Reshaping a nanobody against the helices of FliT

A helical surface that mixes oily side chains with acidic and polar ones poses a double problem. A binder has to cover the hydrocarbon closely while leaving the neighboring polar groups either water or a hydrogen-bonding partner. The site considered here, on the flagellar protein FliT from Rhodospirillales, is such a surface. All structures and outcomes below are computed predictions, with nothing measured at the bench.

Target sequence: MTKFEELQEQIIHLSQQIALANSTIKSGGDFDMTDLPKVTDFLCQELQNLPAAERAKLSSKLLALIEELDNLTITINSNLDKVRVEIKETTSHNKAARAYTSANISGKK

Starting nanobody: DVQLVESGGGLVQPGGSLRLSCAASESSISGYTLAWYRQGPGEQRELVAVIFSNGFTLYADSVKGRFTISRDNAKNMVYLLMSNLRPEDTAVYYCNRLFHGPWGQGTQVTVSS

Structure prediction before any mutation:
């Protein structure tokens, strides 16, 4: 298999994984995004080693993949912010209860 | 954490040019992949151009040949040179690290026929 065909397969495979990730997240599941940015950096480096015509062809596909991944990252971060707000609200209630219970009043300024 | 501030937007006639700047502070942009995005009125945000830490660039088909993204790691700057502007390029333009959530205020570009 040529280097072009290898990279093309990797880009297609990752696009399919991102589509699966979107579906999984919409259904309330989890998806680990840790390695995906690293894979895009690797693909970028490998594309530079291709002849210009082949590189141009795969560069358009890689950009589309990056945009899909970027949108997915935004969705995941939005979901995490909602959870973070809920944790802060619960923690604030607990801190207020503890402060009241401990008589957290000091005359020192 | 790197802070990014966009500037250089304005009103321009069709066929005109603008250079957007993205000034980074708090930490260096070296080692990061940076991107320009845009959001037109009532539209979803779209990725316009990407510049990798090694200098390699990618462009959306809609701007290829007209826009140039560049970086100056020593000055901690990212740029977007926009040429042959069209009314469809009217949008708020944002600079950010790729795969990063928080966005700045952006800089407005208006191409008025």
């Amino acid at each position: 298999m040529t280097k072009f065909e290898e990279l093309q397969e990797q880009i297609i495979h990752l696009s399919q994984q991102i589509a699966l990730a979107n579906s999984t997240i919409k259904s309330g599941g989890d998806f680990d995004m840790t390695d995906l940015p690293k894979v895009t950096d690797f693909l970028c480096q490998e594309l530079q080693n291709l002849p210009a015509a082949e590189r141009a062809k795969l560069s358009s596909k890689l950009l589309a993949l990056i945009e899909e991944l970027d949108n997915l990252t935004i969705t995941i971060n939005s979901n995490l912010d909602k959870v973070r707000v809920e944790i802060k609200e619960t923690t604030s209630h607990n801190k207020a209860a503890r402060a009241y219970t401990s008589a957290n009043i000091s005359g020192k300024k | 954490d790197v802070q990014l501030v966009e500037s250089g937007g304005g009103l321009v006639q069709p066929g005109g040019s603008l250079r957007l700047s993205c000034a980074a502070s708090e930490s260096s942009i070296s080692g990061y992949t940076l991107a320009w995005y845009r959001q037109g009125p009532g539209e979803q945000r779209e990725l316009v151009a990407v510049i990798f830490s090694n200098g390699f660039t990618l462009y959306a088909d809609s701007v290829k040949g007209r826009f140039t993204i560049s970086r100056d790691n020593a000055k901690n700057m990212v740029y977007l040179l926009m040429s042959n502007l069209r009314p469809e390029d009217t949008a708020v333009y944002y600079c950010n690290r790729l795969f990063h959530g928080p966005w700045g205020q952006g800089t407005q570009v208006t191409v008025s026929s």

Residues are numbered sequentially along each chain, without an antibody numbering scheme. In the starting model, the binder's CDR2 lies against target C44, Q48, R55, S59, L62 and L63, while CDR3 meets target P37, I66, L69 and D70. The framework joins in: binder Y37 hydrogen-bonds to target D70, and binder L47 rests on target L63 and E67. Each mutant is made from the best design so far, called the incumbent, and compared with it. Every change is in the binder.

The first mutant combines F52→R, F56→L and G101→N. Both phenylalanines touch target C44, with F56 also reaching target Q48 and R55, while the glycine grazes target N77. Predicted engagement of the target wanes sharply, and no reliable binding arrangement emerges. Losing two rings and bringing a charge beside the cysteine may be responsible, but the three changes cannot be separated.

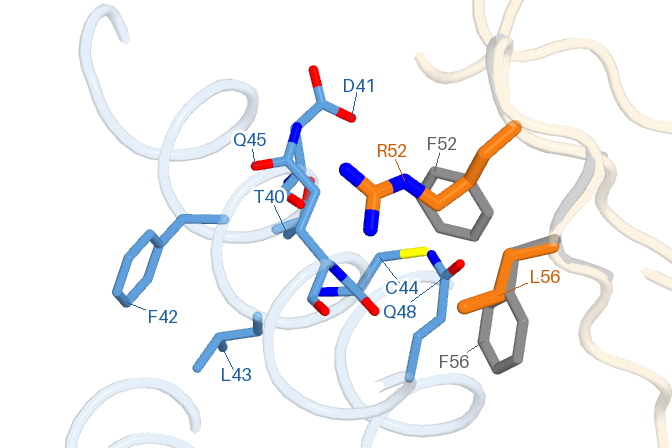
F52→R and F56→L overlaid on the incumbent's pose near target D41, C44 and Q48, with old side chains gray, new ones orange and target residues blue. In every panel, a dashed line is a polar contact in that particular model; the text counts only contacts that most of the models share.

T57→A alters a CDR2 threonine that has no lasting contact with the target. Once it is introduced, the nanobody is predicted to bind neither more tightly nor more weakly. The alanine also stays clear of the target, and although binder V50 now meets target L63, this brings no evident benefit. The starting design remains the incumbent.

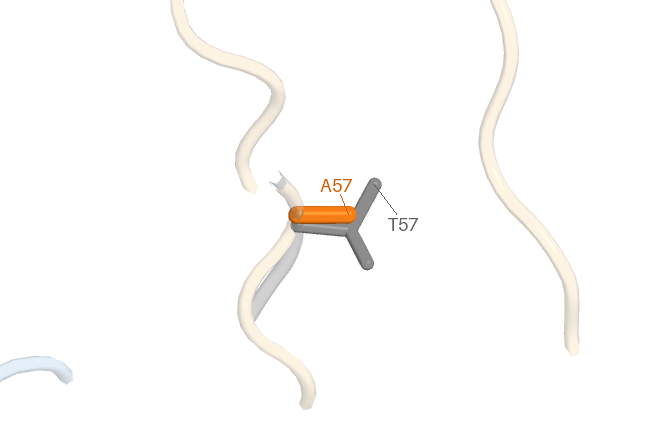
T57→A, with no target residue near enough to be drawn.

Next come F56→V, Y59→G and G101→S. The phenylalanine covers target C44, Q48 and R55, while the tyrosine and glycine merely brush target L63 and N77, respectively. If these changes were made, binding would be expected to suffer. The serine gains a hydrogen bond to target N77, and the valine keeps C44 and Q48 but loses R55. Its shorter reach could explain the decline, as could a backbone loosened by the new glycine.

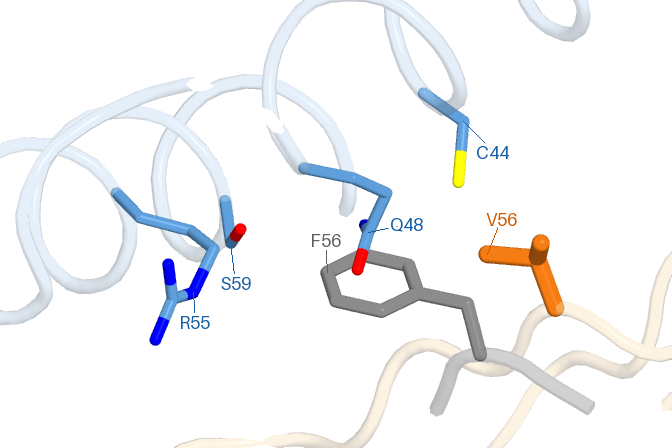
F56→V beside target C44, Q48, R55 and S59.

F99→D replaces a CDR3 residue whose ring lies against target P37, I66, L69 and D70, and whose backbone hydrogen-bonds to that aspartate. Owing to this change, the modelled complex weakens greatly and has no dependable geometry. The new carboxylate probably leaves nonpolar surface uncovered while repelling target D70.

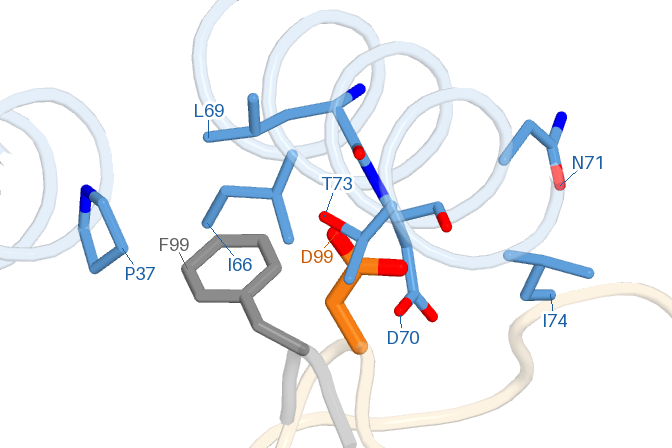
F99→D overlaid on the incumbent's pose near target P37, I66, L69 and D70.

One position earlier, L98→F puts a ring in place of a leucine that touches target I66. Computed engagement falls steeply, and the binder can no longer be placed with confidence. Both side chains are hydrophobic, so the likely difficulty is fitting a larger, flatter group into the leucine's space.

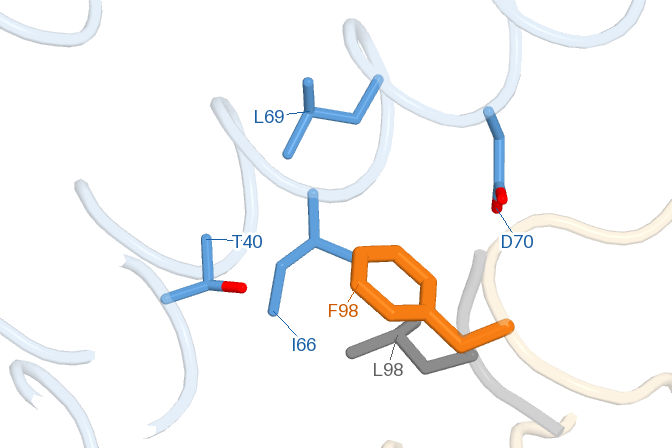
L98→F with target T40, I66, L69 and D70.

In CDR2, L58→P changes the leucine resting on target S59, L62 and L63. With proline introduced, the nanobody becomes a far weaker binder in the prediction, lacking a settled pose. Proline has less reach, restricts the backbone and cannot donate a backbone hydrogen bond, so it may disturb both packing and local structure.

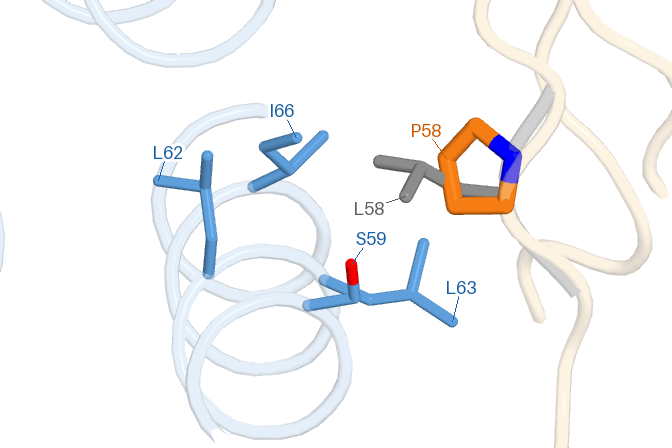
L58→P with target S59, L62, L63 and I66.

L98→Y offers a hydroxyl-bearing ring where leucine meets target I66. If it were made, binding would probably be severely compromised, according to the model. No trustworthy contacts can be read. As phenylalanine fares similarly, ring bulk is a simpler explanation than the hydroxyl.

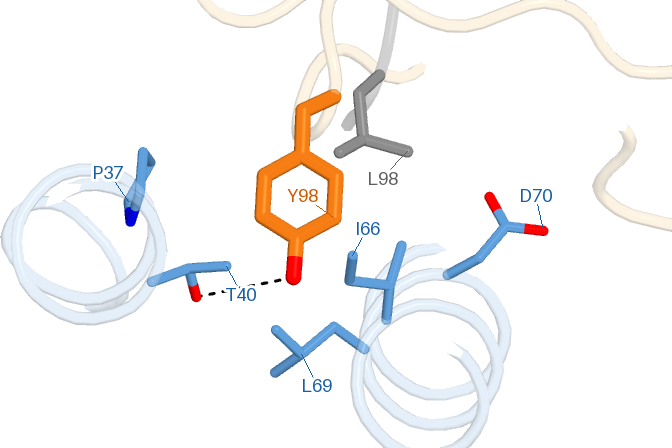
L98→Y with target P37, T40, I66, L69 and D70.

F52→Y, F56→I and L58→Q together rework the CDR2 face, which spans target C44, Q48 and R55 through its rings and target S59, L62 and L63 through its leucine. With these changes the predicted complex weakens drastically, and its arrangement is uncertain. A polar amide facing the target's leucines is a plausible cost, though either other change could contribute.

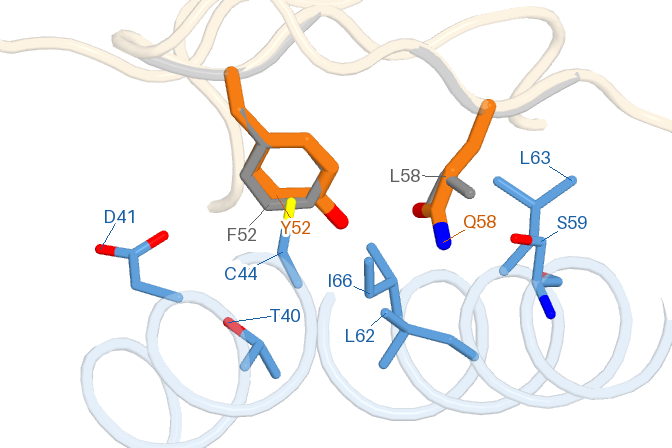
L58→Q and F52→Y overlaid on the incumbent's pose near target C44, S59, L62 and L63.

F56→W enlarges the ring lying on target C44, Q48 and R55. Predicted engagement probably wanes, though this result is less certain. Tryptophan retains target C44 and Q48 and exchanges R55 for Q45. The valine mutant also loses R55, which hints that this contact matters more than added surface.

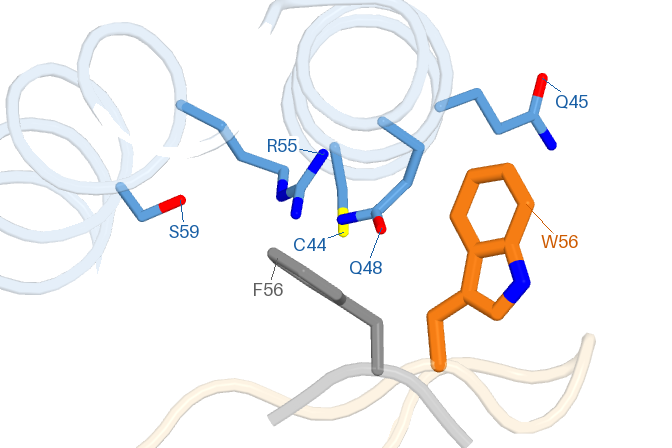
F56→W with target C44, Q45, Q48 and R55.

F99→I substitutes a branched aliphatic group for the ring against target P37, I66, L69 and D70. Once it is introduced, the nanobody is expected to bind far more weakly, and no convincing pose is found. Taken with the aspartate result, this suggests that the position needs the ring's size and shape as well as its oiliness.

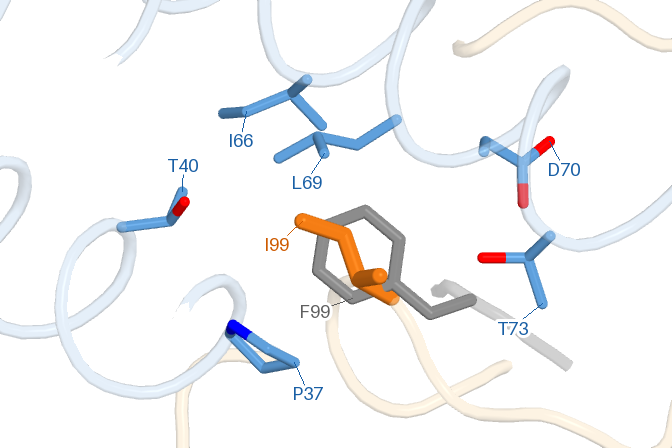
F99→I with target P37, I66, L69, D70 and T73.

L58→F brings an aromatic side chain to the leucine's place on target S59, L62 and L63. If it were made, predicted binding would be badly impaired. The model leaves the binder's position unresolved. Since proline and the glutamine-containing mutant also do poorly, this spot seems to select for leucine's particular nonpolar shape.

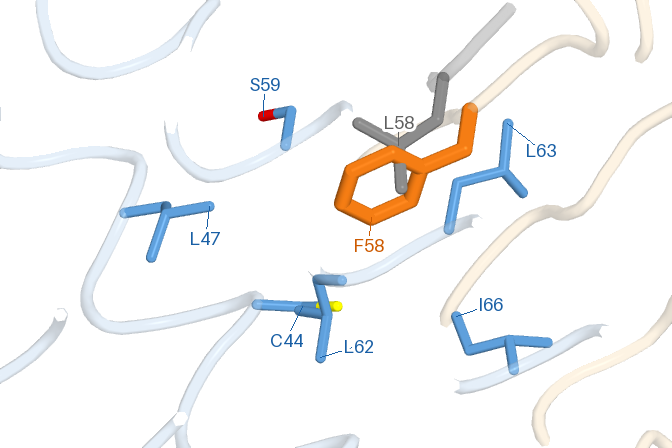
L58→F with target L47, S59, L62 and L63.

Another mutant joins F52→T, S53→P and T57→A. Of the old residues, only the phenylalanine steadily touches the target, at C44. Owing to the three changes, the modelled complex strengthens, and this mutant becomes the incumbent, carrying all three forward.

Threonine still meets target C44, and proline skims target D41. Binder F56 and L58 now both reach target L47, and binder V50 meets target L63, while binder F99 gives up target I66. A smaller residue at 52 or a stiffer loop may let CDR2 settle more closely. T57→A is neutral alone, which points toward the other two changes without singling out either.

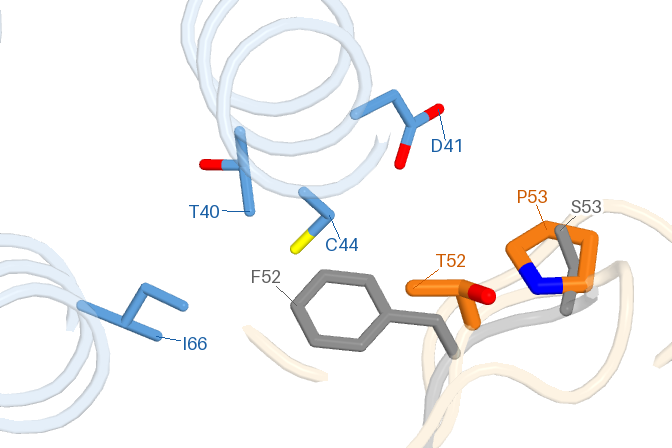
F52→T and S53→P with target T40, D41, C44 and I66.

G101→A adds a methyl group to a CDR3 glycine that has no persistent target contact in this incumbent. Engagement is predicted to drop sharply. Alanine touches target N77 and binder F99 regains target I66, but binder L58 loses target L47 and L62, and binder L98 loses target D70. Glycine may permit a loop shape that seats the whole binder, so a local gain can accompany distant losses.

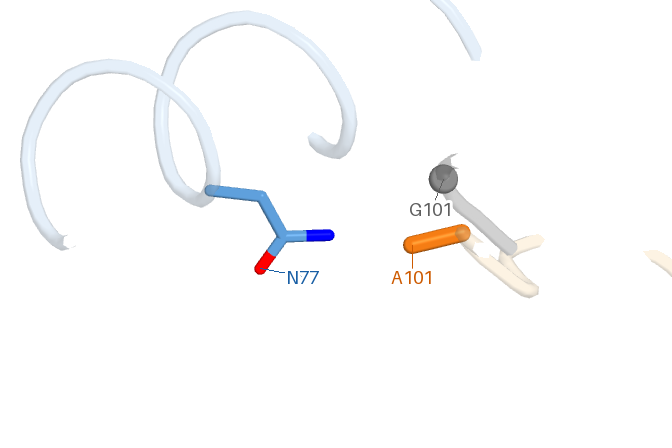
G101→A beside target N77.

In CDR1, T33→I replaces a threonine that only grazes target D41. Once isoleucine is introduced, the nanobody becomes a tighter binder in the model, and the change is kept in a new incumbent. The side chain lies against target T40 and D41, while binder W103 leaves target I74. Isoleucine preserves threonine's branching but extends farther, probably covering the carbon portions of these polar residues.

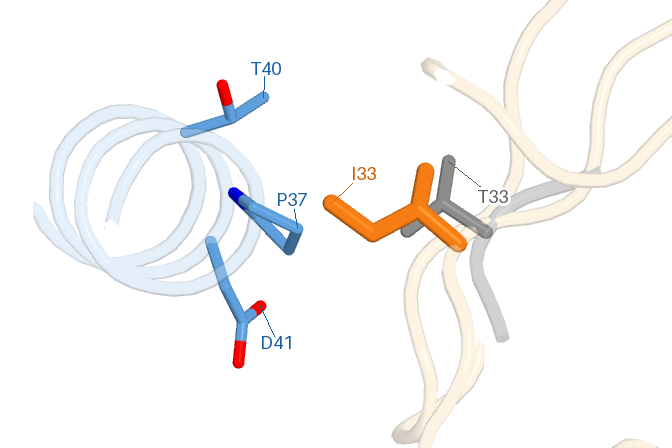
T33→I with target P37, T40 and D41.

N54→R, F99→Y and H100→Y arrive together. The asparagine hydrogen-bonds to target Q48, the phenylalanine now lies among target L36, P37, T40, L69, D70 and T73, and the histidine has no regular partner. If these changes were made, binding would be expected to weaken.

Arginine trades the bond to target Q48 for one to Q45 and a salt bridge with D41. Binder Y99 keeps the ring's contacts and adds a hydrogen bond to target T40, while binder Y100 brushes target P37. These contacts do not explain the decline. Perhaps the new polar interactions fail to repay the cost of shedding water.

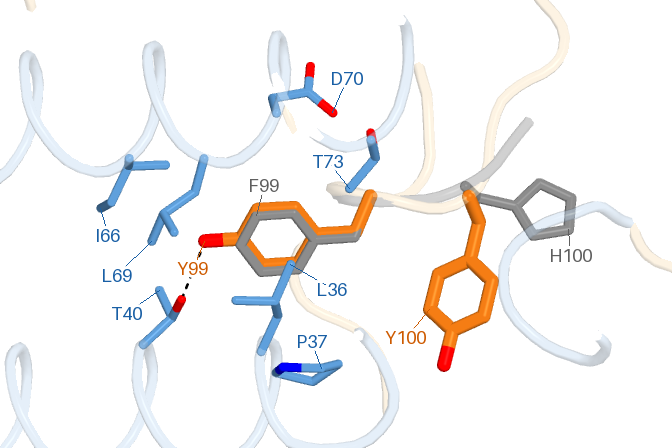
F99→Y and H100→Y with target L36, P37, T40, L69 and D70.

L98→R places a positive charge where leucine now touches target I66 and D70. Owing to this change, the computed complex weakens greatly, with no credible pose remaining. Although arginine could in principle pair with the aspartate, it is probably too large for this space, as the two aromatic replacements seem to be.

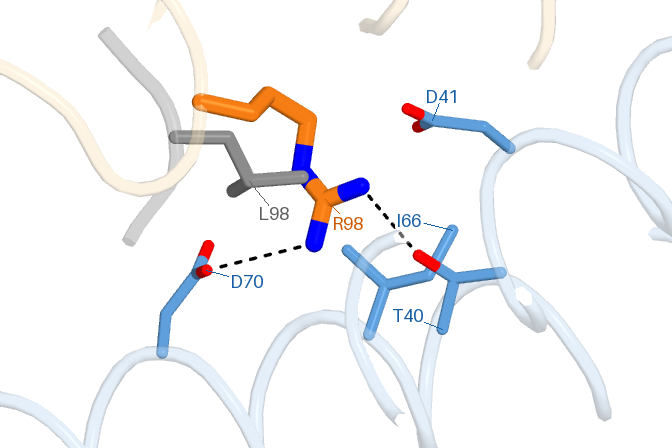
L98→R with target T40, D41, I66 and D70.

The best design overall carries T33→I, F52→T, S53→P and T57→A. It is predicted to bind far better than the starting nanobody, through a confidently modelled interface.

Final sequence: DVQLVESGGGLVQPGGSLRLSCAASESSISGYILAWYRQGPGEQRELVAVITPNGFALYADSVKGRFTISRDNAKNMVYLLMSNLRPEDTAVYYCNRLFHGPWGQGTQVTVSS

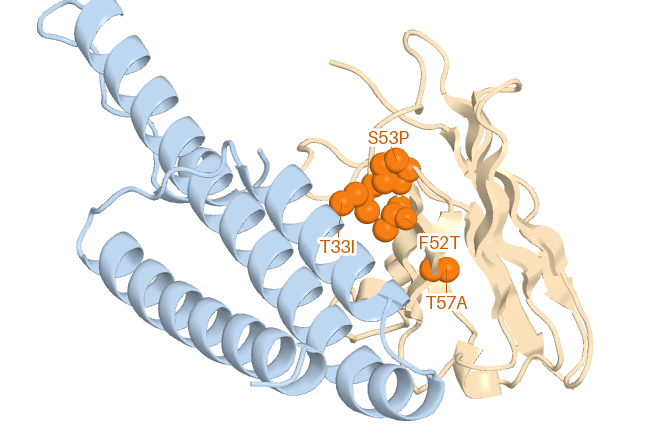
The final complex, with the target pale blue, the binder pale orange and side chains that differ from the start shown as orange spheres.

Against this target, the predictions favor closely fitted nonpolar side chains. In CDR3, that means phenylalanine at 99, spanning target L36, P37, T40, L69, D70 and T73, and leucine at 98, against target I66 and D70. In CDR2, it means leucine at 58, on target L47, S59 and L62, and probably phenylalanine at 56, reaching from target C44 to R55. Isoleucine at binder position 33 extends the coverage to target T40 and D41, and binder T52, P53 and A57 are favored as a set.

Hydrogen bonds accompany this packing, from binder Y37 and the F99 backbone to target D70, from the binder L47 backbone to target E67, and from binder N54 and D61 to target Q48 and S60, respectively. Their individual worth is untested.

The predictions argue against rings or arginine at binder position 98, proline or phenylalanine at 58, aspartate or isoleucine at 99, and even a methyl group added to the glycine at 101. They also give no reason to pursue salt bridges simply because the target offers acids: all three mutants that introduce arginine fare worse, though two carry other changes. What they favor is preserving the central fit and adjusting the residues around it.